Substitutions in an antibody Fv designed against Veg protein

The starting design is an antibody Fv modelled against the Veg protein of Bacillota, where it lies across several strands and their adjoining loops. All structures and binding outcomes here are computational estimates, and none has been measured.

Target sequence: MITLLEKNGLLKIRKDVEDCIGKKVILKANKGRKKTTVREGIIESAYPSIFVVKICNQYDNTRRVSYTYSDILTATVEITVCDGEERRIMIS

Starting design: VH: QVQLQESGPGLVKPSQTLSLTCSFSGFSLNTGVMGFGWIRQPSGKGLEWLAHIILTDDKEYNPSLKSRLTISKDTSKNQVSLKITSVTAADTAVYFCAHGYGTEWGFNYWGQGTLVTVSS VL: DIQMTQSTSSLSASVGDRVTITCRASQSVGDKLNWYQQKPGKAVKLLIYYASDLVSGVPSRFSGSGSGTDYTLTISSLQQEDFATYFCQQTDSNPLTFGQGTKLEIK

Predicted starting complex, target first:
Amino acid sequence: MITLLEKNGLLKIRKDVEDCIGKKVILKANKGRKKTTVREGIIESAYPSIFVVKICNQYDNTRRVSYTYSDILTATVEITVCDGEERRIMIS
Amino acid sequence: QVQLQESGPGLVKPSQTLSLTCSFSGFSLNTGVMGFGWIRQPSGKGLEWLAHIILTDDKEYNPSLKSRLTISKDTSKNQVSLKITSVTAADTAVYFCAHGYGTEWGFNYWGQGTLVTVSS
Amino acid sequence: DIQMTQSTSSLSASVGDRVTITCRASQSVGDKLNWYQQKPGKAVKLLIYYASDLVSGVPSRFSGSGSGTDYTLTISSLQQEDFATYFCQQTDSNPLTFGQGTKLEIK
């Protein structure tokens, strides 16, 4: 059972992600001390438990990757929203 | 078009600090995530990754060299720099800067490299 | 650290040959495997990323394959300009590591 405090944090994160659909983001995934990946993408869609980022490079090849809101809550994935100047979605 | 150019001292004496600068054009450090790395190649040997930095100022270093390495960026000048302290002859190499759009995409753009020789 | 091994340090071939270069990781790298071409006096060139994705502008005679720990770069019909040193690289774990290189020479 998720605590009430954890559920409120996930709902806030979901709302923040929903508000940034279509925006360019930087994602840093921290799956252990040695497994850090950095990706650039666009938040494409948000669902009740996951959101989808379209990961792009400068070539015509793209990939879609899903993340959970728990990934953001636990800082397993750090997400920074780009809006002309560098910005970061803050997680409480 | 993206271009990268390394600048370095050419010759450095043992125990001194090696300072390298990478200048780039064709994009701005202010407008997105970019991974910038330093890779070196001793004569006739393979490539060794040293460090990389992203726009959020997050940094990663090769653990074998971490105590001697400092990577930094200057967004107003479109420059990334690397310092290596306490150099020895083992630090003689061609030094490359490189740029990529994400860790798993590899380094798309490389400079031509700059030779640094550590000698008395 | 993940060790990348290219078992062949030098390979001789003729124009028109089909060439394969192998790369083995000491543990699975989850297709986070890139191939680079290096020629003397030239900037290093990315050919293949994510094991099999061809960089735009790289000739279609280059292809990558493999998974887990074992990866190959294939040149289907070798051209004069393909004589170079080829490196694999993993990006699954820090430190990022390269193979020792395979030099492709004229027979």

Numbering is sequential along each chain. Binder residues are marked VH or VL, and unmarked residues belong to the target. VH Val33 and VH Ile54 rest against Val38, while VH Tyr101, VH Trp105 and VH Asn108 gather around the loop from Asn57 to Tyr59. Acidic binder residues form salt bridges with Lys28, Lys34, Lys35, Arg39 and Arg63. Each variant is built on, and compared with, the best design so far, called the parent.

With VH N30S, G32D and I54L, predicted binding goes up. Where the glycine only grazed Ile26, VH Asp32 packs against it, pairs with Lys24 and Arg88, and makes a backbone hydrogen bond to Glu40 despite their like charges. VH Ser30 merely brushes Lys24, and VH Leu54 stays on Val38. All three substitutions are carried forward, their separate contributions unresolved.

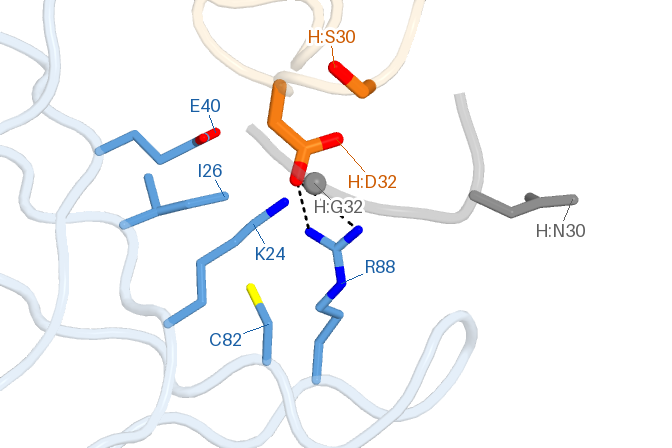
VH G32D and N30S near target Lys24, Ile26, Glu40 and Arg88, with old side chains gray, new ones orange and target residues blue. The close-ups each come from a single predicted structure, whose polar contacts are dashed; only those that persist from model to model count as bonds in the text.

The combination of VH V33T, D58E and N108D is predicted to weaken the interaction. VH Thr33 keeps Val38 but loses the valine's packing against Arg39 and Glu40. VH Glu58 preserves the Lys28 salt bridge, and VH Asp108 exchanges Gln58 packing for a hydrogen bond to Tyr59. The lost packing may outweigh that bond.

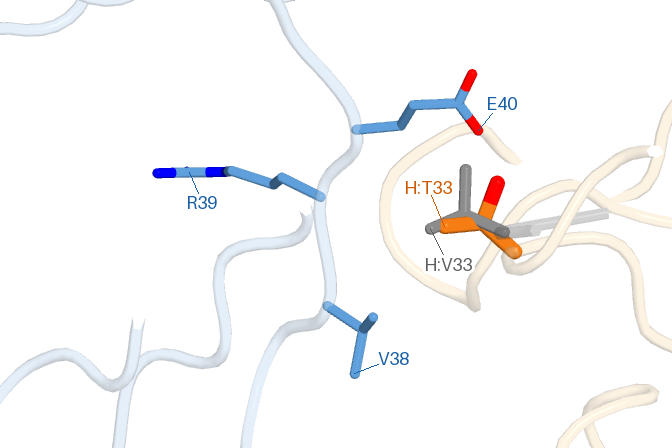
VH V33T beside target Val38, Arg39 and Glu40.

Consider VH W105Y. Relative to the parent, computed affinity is lowered. The tryptophan lies against Asn57 and Arg63 and makes a backbone hydrogen bond to Tyr59, whereas the tyrosine only packs against Tyr59. The smaller ring apparently cannot span the same surface.

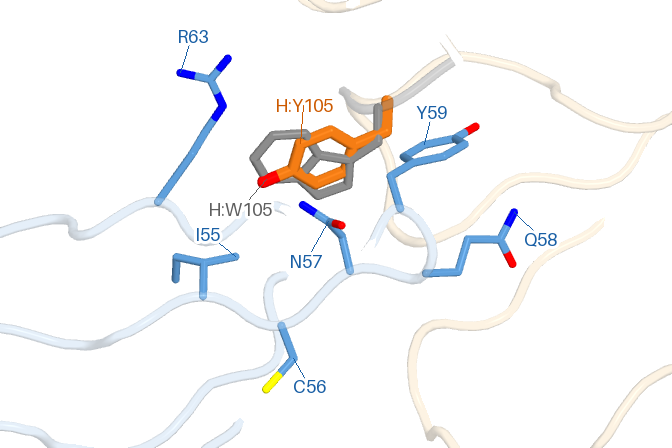
VH W105Y with target Asn57, Tyr59 and Arg63.

With VH Y101Q, VH T103Y and VL L96D, modelled affinity stays about level, and the parent is kept. VH Gln101 adds hydrogen bonds to the backbone of Cys56 and Gln58. VH Tyr103 trades a Lys35 hydrogen bond for packing along Lys35, Thr36 and Val38, and VL Asp96 pairs with Lys35. Losses elsewhere may offset these additions.

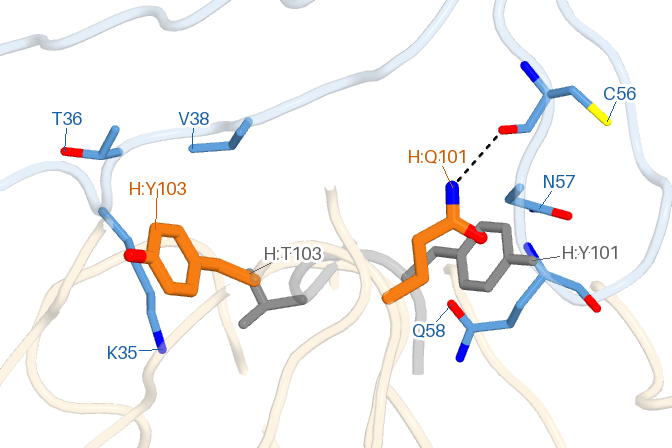
VH Y101Q and T103Y with target Lys35, Val38, Cys56 and Gln58.

By the model's reckoning, the VH W105Q variant is a weaker binder than the parent. Glutamine retains Asn57 and bonds to the Cys56 backbone but, like tyrosine, misses Arg63. A polar contact seems a poor replacement for the broad indole ring.

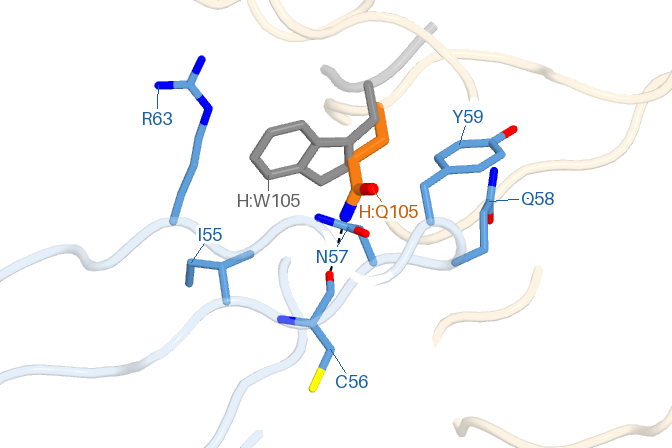
VH W105Q with target Cys56, Asn57 and Arg63.

With VH E60D, W105V and N108D, predicted binding goes down. VH Asp60 loses the glutamate's hydrogen bond to the Thr36 backbone, and VH Val105 touches Tyr59 in place of Asn57 and Arg63. VH Asp108 again bonds to Tyr59. The result fits the other tryptophan replacements, though it does not isolate the valine.

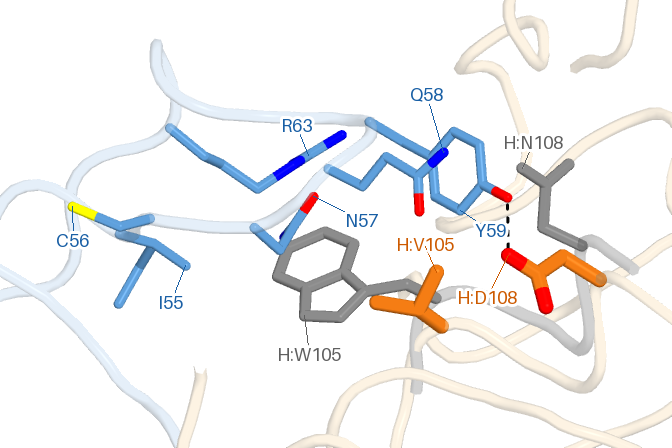
VH W105V and N108D with target Asn57, Gln58, Tyr59 and Arg63.

Together, VH D32L, VL K32Y and VL S93D strengthen the modelled interaction. VH Leu32 gives up the aspartate's salt bridges but keeps Ile26 and the backbone bond to Glu40, without placing a negative charge beside that glutamate. VL Tyr32 hydrogen-bonds to Arg39, where the lysine had no stable partner. VL Asp93 bonds to the backbone of Lys34 and Lys35, a stretch the serine hardly reached. Better charge compatibility may contribute, and all three substitutions enter the parent.

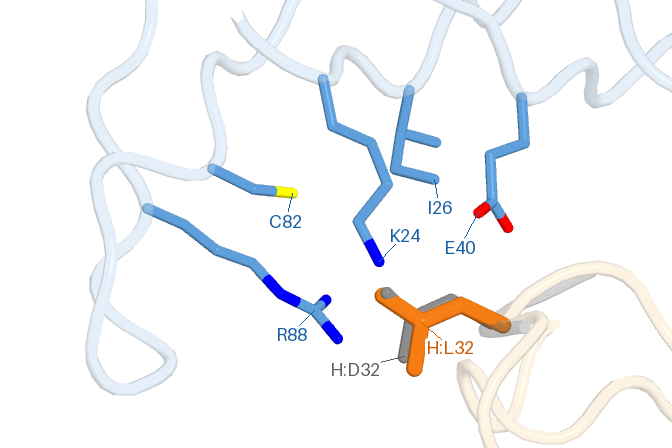
VH D32L with target Lys24, Ile26, Glu40 and Arg88.

Consider VH E60Q, VH N108W and VL Y50E. Computed affinity is sharply lowered. VH Gln60 keeps the Thr36 bond, but VH Trp108 loses Gln58, and VL Glu50 replaces aromatic packing against Arg63 with a salt bridge. Backbone bonds from VH Tyr101 and VH Trp105 also disappear, suggesting a disturbed fit around Gln58 and Tyr59.

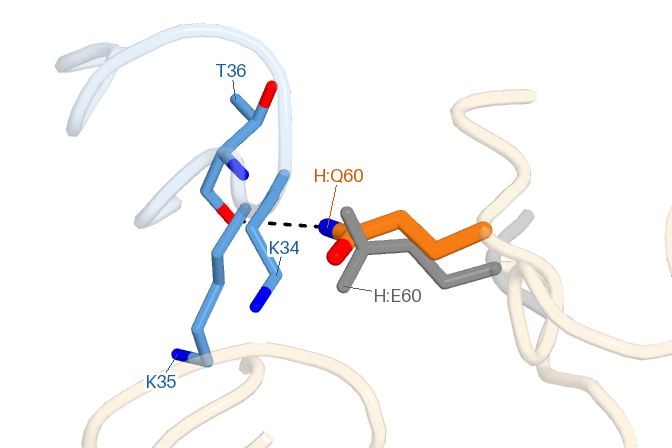
VH E60Q beside target Lys34, Lys35 and Thr36.

With VH V33T, VH E104R and VL Y49W, expected affinity sinks far below the parent's. No reliable pose emerges, so the new contacts are unknown. In the parent, VH Val33 covers Val38 to Glu40, VL Tyr49 meets Tyr59 and Asn61, and VH Glu104 pairs with Arg39, which an arginine could instead repel.

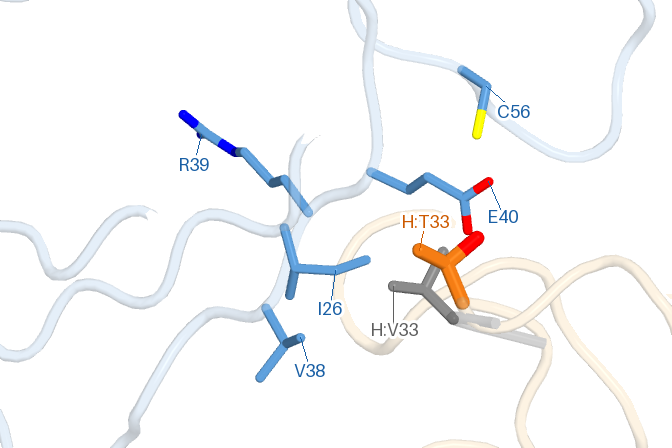
VH V33T laid onto the parent's pose, with target Val38, Arg39 and Glu40.

The model rates the variant carrying VH E104W, VH W105V and VL L96E a much weaker binder. VH Trp104 lies against Thr37 and Arg39 but cannot form the glutamate's salt bridge, and VH Val105 again forfeits Asn57 and Arg63. A new bridge from VL Glu96 to Lys35 apparently does not compensate.

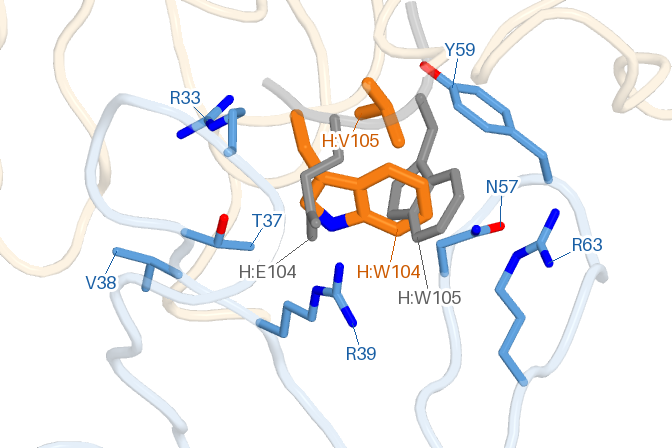
VH E104W and W105V with target Thr37, Arg39, Asn57 and Arg63.

With VH E60D alone, predicted binding stays roughly put, and the parent is retained. The shorter side chain loses its hydrogen bond to the Thr36 backbone, so that bond appears dispensable.

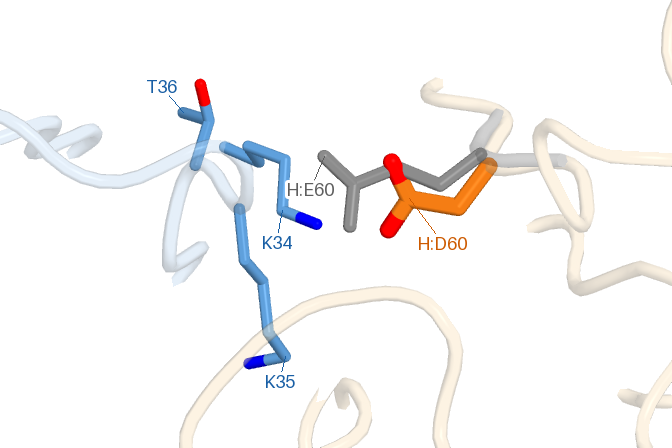
VH E60D beside target Lys34, Lys35 and Thr36.

The combination of VH L32G, VH L54I and VL N94I greatly weakens the predicted interaction. The variant cannot be placed with confidence. Glycine removes the side chain that covered Ile26, a plausible cost, but the residues facing Val38 and the Lys34–Lys35 pair change too.

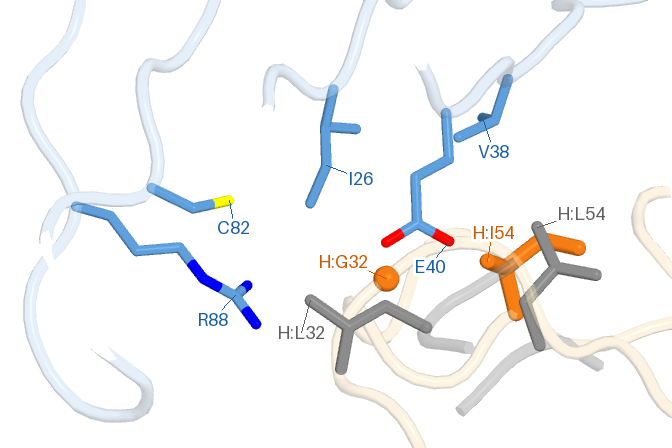
VH L32G and L54I with target Ile26, Val38 and Glu40.

Consider VH L32Y, Y101N and G106T. Modelled affinity is greatly lowered, and the pose is too uncertain to show why. The substitutions enlarge the residue on Ile26, remove the ring lying along Cys56 to Gln58, and add bulk at a glycine whose backbone bonds to Gln58.

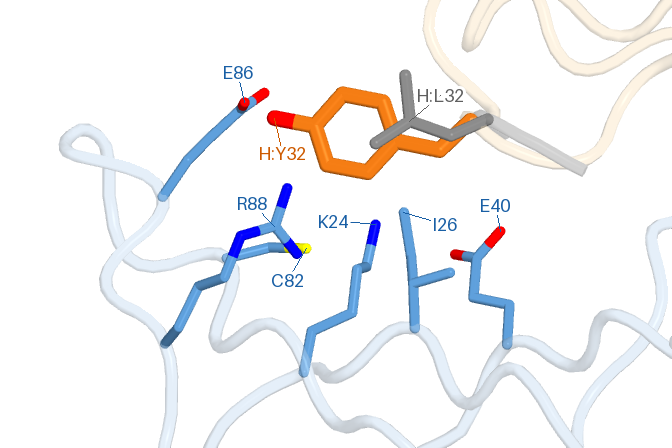
VH L32Y with target Lys24, Ile26, Glu40 and Arg88.

With VH G100L, VH G106F and VL D53T, expected affinity falls far below the parent's. VH Leu100 finds no lasting contact, VH Phe106 exchanges the Gln58 bond for packing against Tyr59, and VL Thr53 loses the Arg63 salt bridge. Neighbouring residues take new partners, suggesting that the bulkier side chains displace the third VH binding loop.

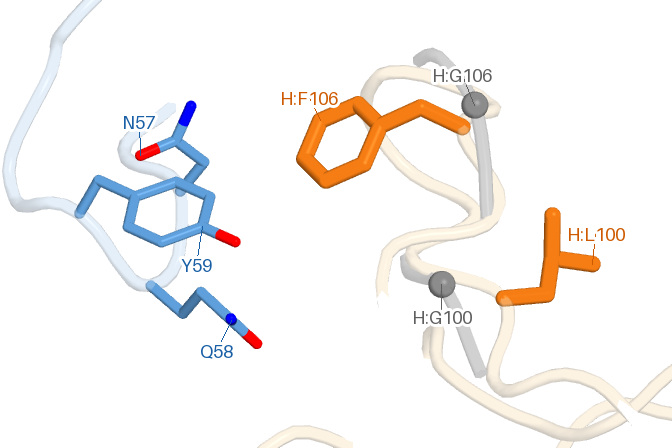
VH G106F and G100L with target Asn57, Gln58 and Tyr59.

By the model's reckoning, VH V33L, E60S and W105M make a much weaker binder. VH Leu33 keeps the valine's packing partners but loses its backbone bond to Glu40, and VH Ser60 no longer reaches Thr36. VH Met105 retains the backbone bond to Tyr59 with none of the tryptophan's packing. These losses may compound one another.

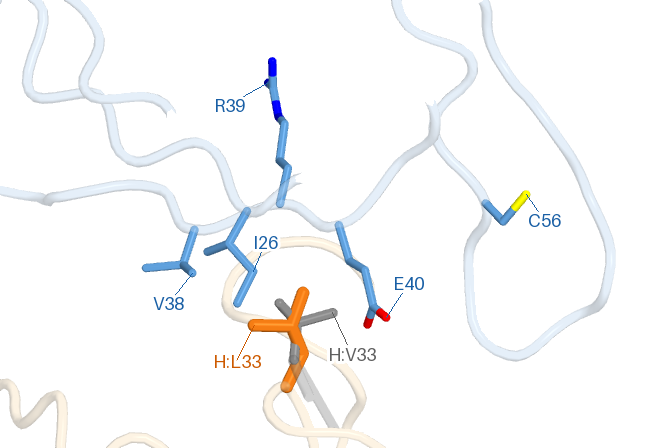
VH V33L with target Ile26, Val38, Arg39 and Glu40.

With VH L54I alone, predicted binding goes up, and this return to the starting residue is carried forward. Both isomers pack against Val38, so direct contacts do not explain the gain. Isoleucine may seat the interface differently, since VH Glu60 now pairs with Lys35 and VL Asp92 with Lys31. The earlier combinations involving this position probably owe their outcomes to their other substitutions.

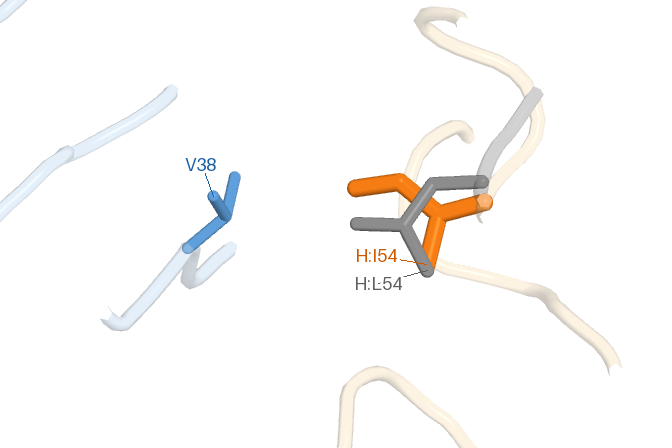
VH L54I beside target Val38.

Together, VH V33Y, VH D58Y and VL N94W greatly weaken the computed interaction, leaving no dependable pose. Large rings may crowd the sites that smaller residues occupied at Val38 and Lys34, and the acid paired with Lys28 is gone.

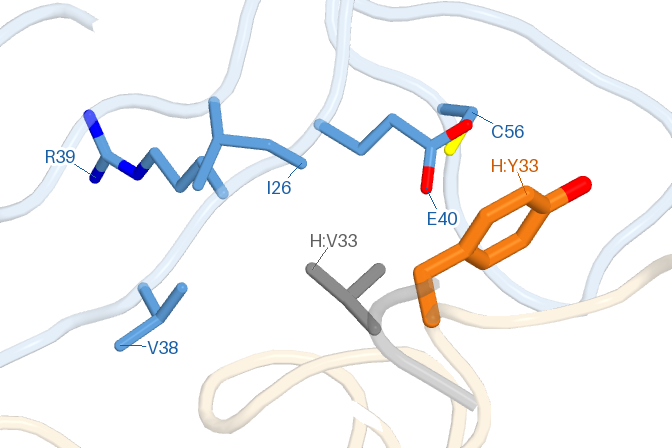
VH V33Y laid onto the parent's pose, with target Val38, Arg39 and Glu40.

The best design overall is the variant made by VH L54I alone. It differs from the start by VH N30S, VH G32L, VL K32Y and VL S93D, and is predicted to bind far better, with a confidently modelled interface.

Final design: VH: QVQLQESGPGLVKPSQTLSLTCSFSGFSLSTLVMGFGWIRQPSGKGLEWLAHIILTDDKEYNPSLKSRLTISKDTSKNQVSLKITSVTAADTAVYFCAHGYGTEWGFNYWGQGTLVTVSS VL: DIQMTQSTSSLSASVGDRVTITCRASQSVGDYLNWYQQKPGKAVKLLIYYASDLVSGVPSRFSGSGSGTDYTLTISSLQQEDFATYFCQQTDDNPLTFGQGTKLEIK

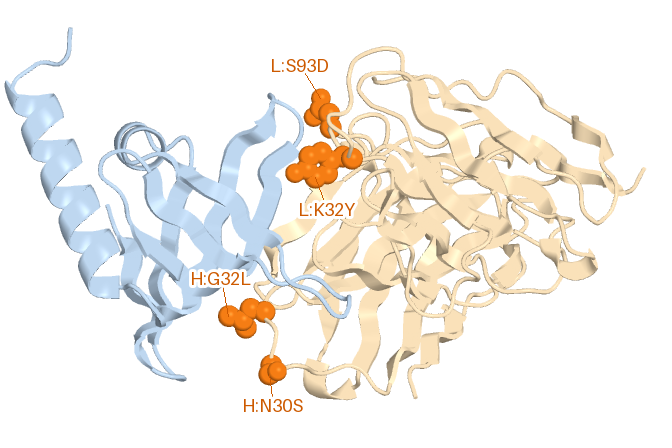
The final complex, with the target pale blue, the binder pale orange and side chains that differ from the start as orange spheres.

On the target's strands, the predictions favor moderately sized aliphatic side chains: VH Leu32 on Ile26, with VH Val33 and VH Ile54 on Val38. Around Asn57 to Arg63 they favor VH Trp105, whose indole has the clearest support from single substitutions, alongside VH Tyr101, VL Tyr49 and VL Tyr50. The target's basic residues appear to suit acids, notably VH Asp58, VH Glu104 and VL Asp53, and hydrogen-bonding groups such as VL Tyr32 and VL Asn94. VH position 60 accepts either acid.

The predictions argue against replacing VH Trp105. On the less direct evidence of combined substitutions, they also disfavor changing VH Val33, removing the acid that faces Arg39, and adding bulk at VH Gly100, VH Gly106, VH Asn108 or VL Asn94. An extra salt bridge or hydrogen bond is not expected to help reliably when it costs existing packing.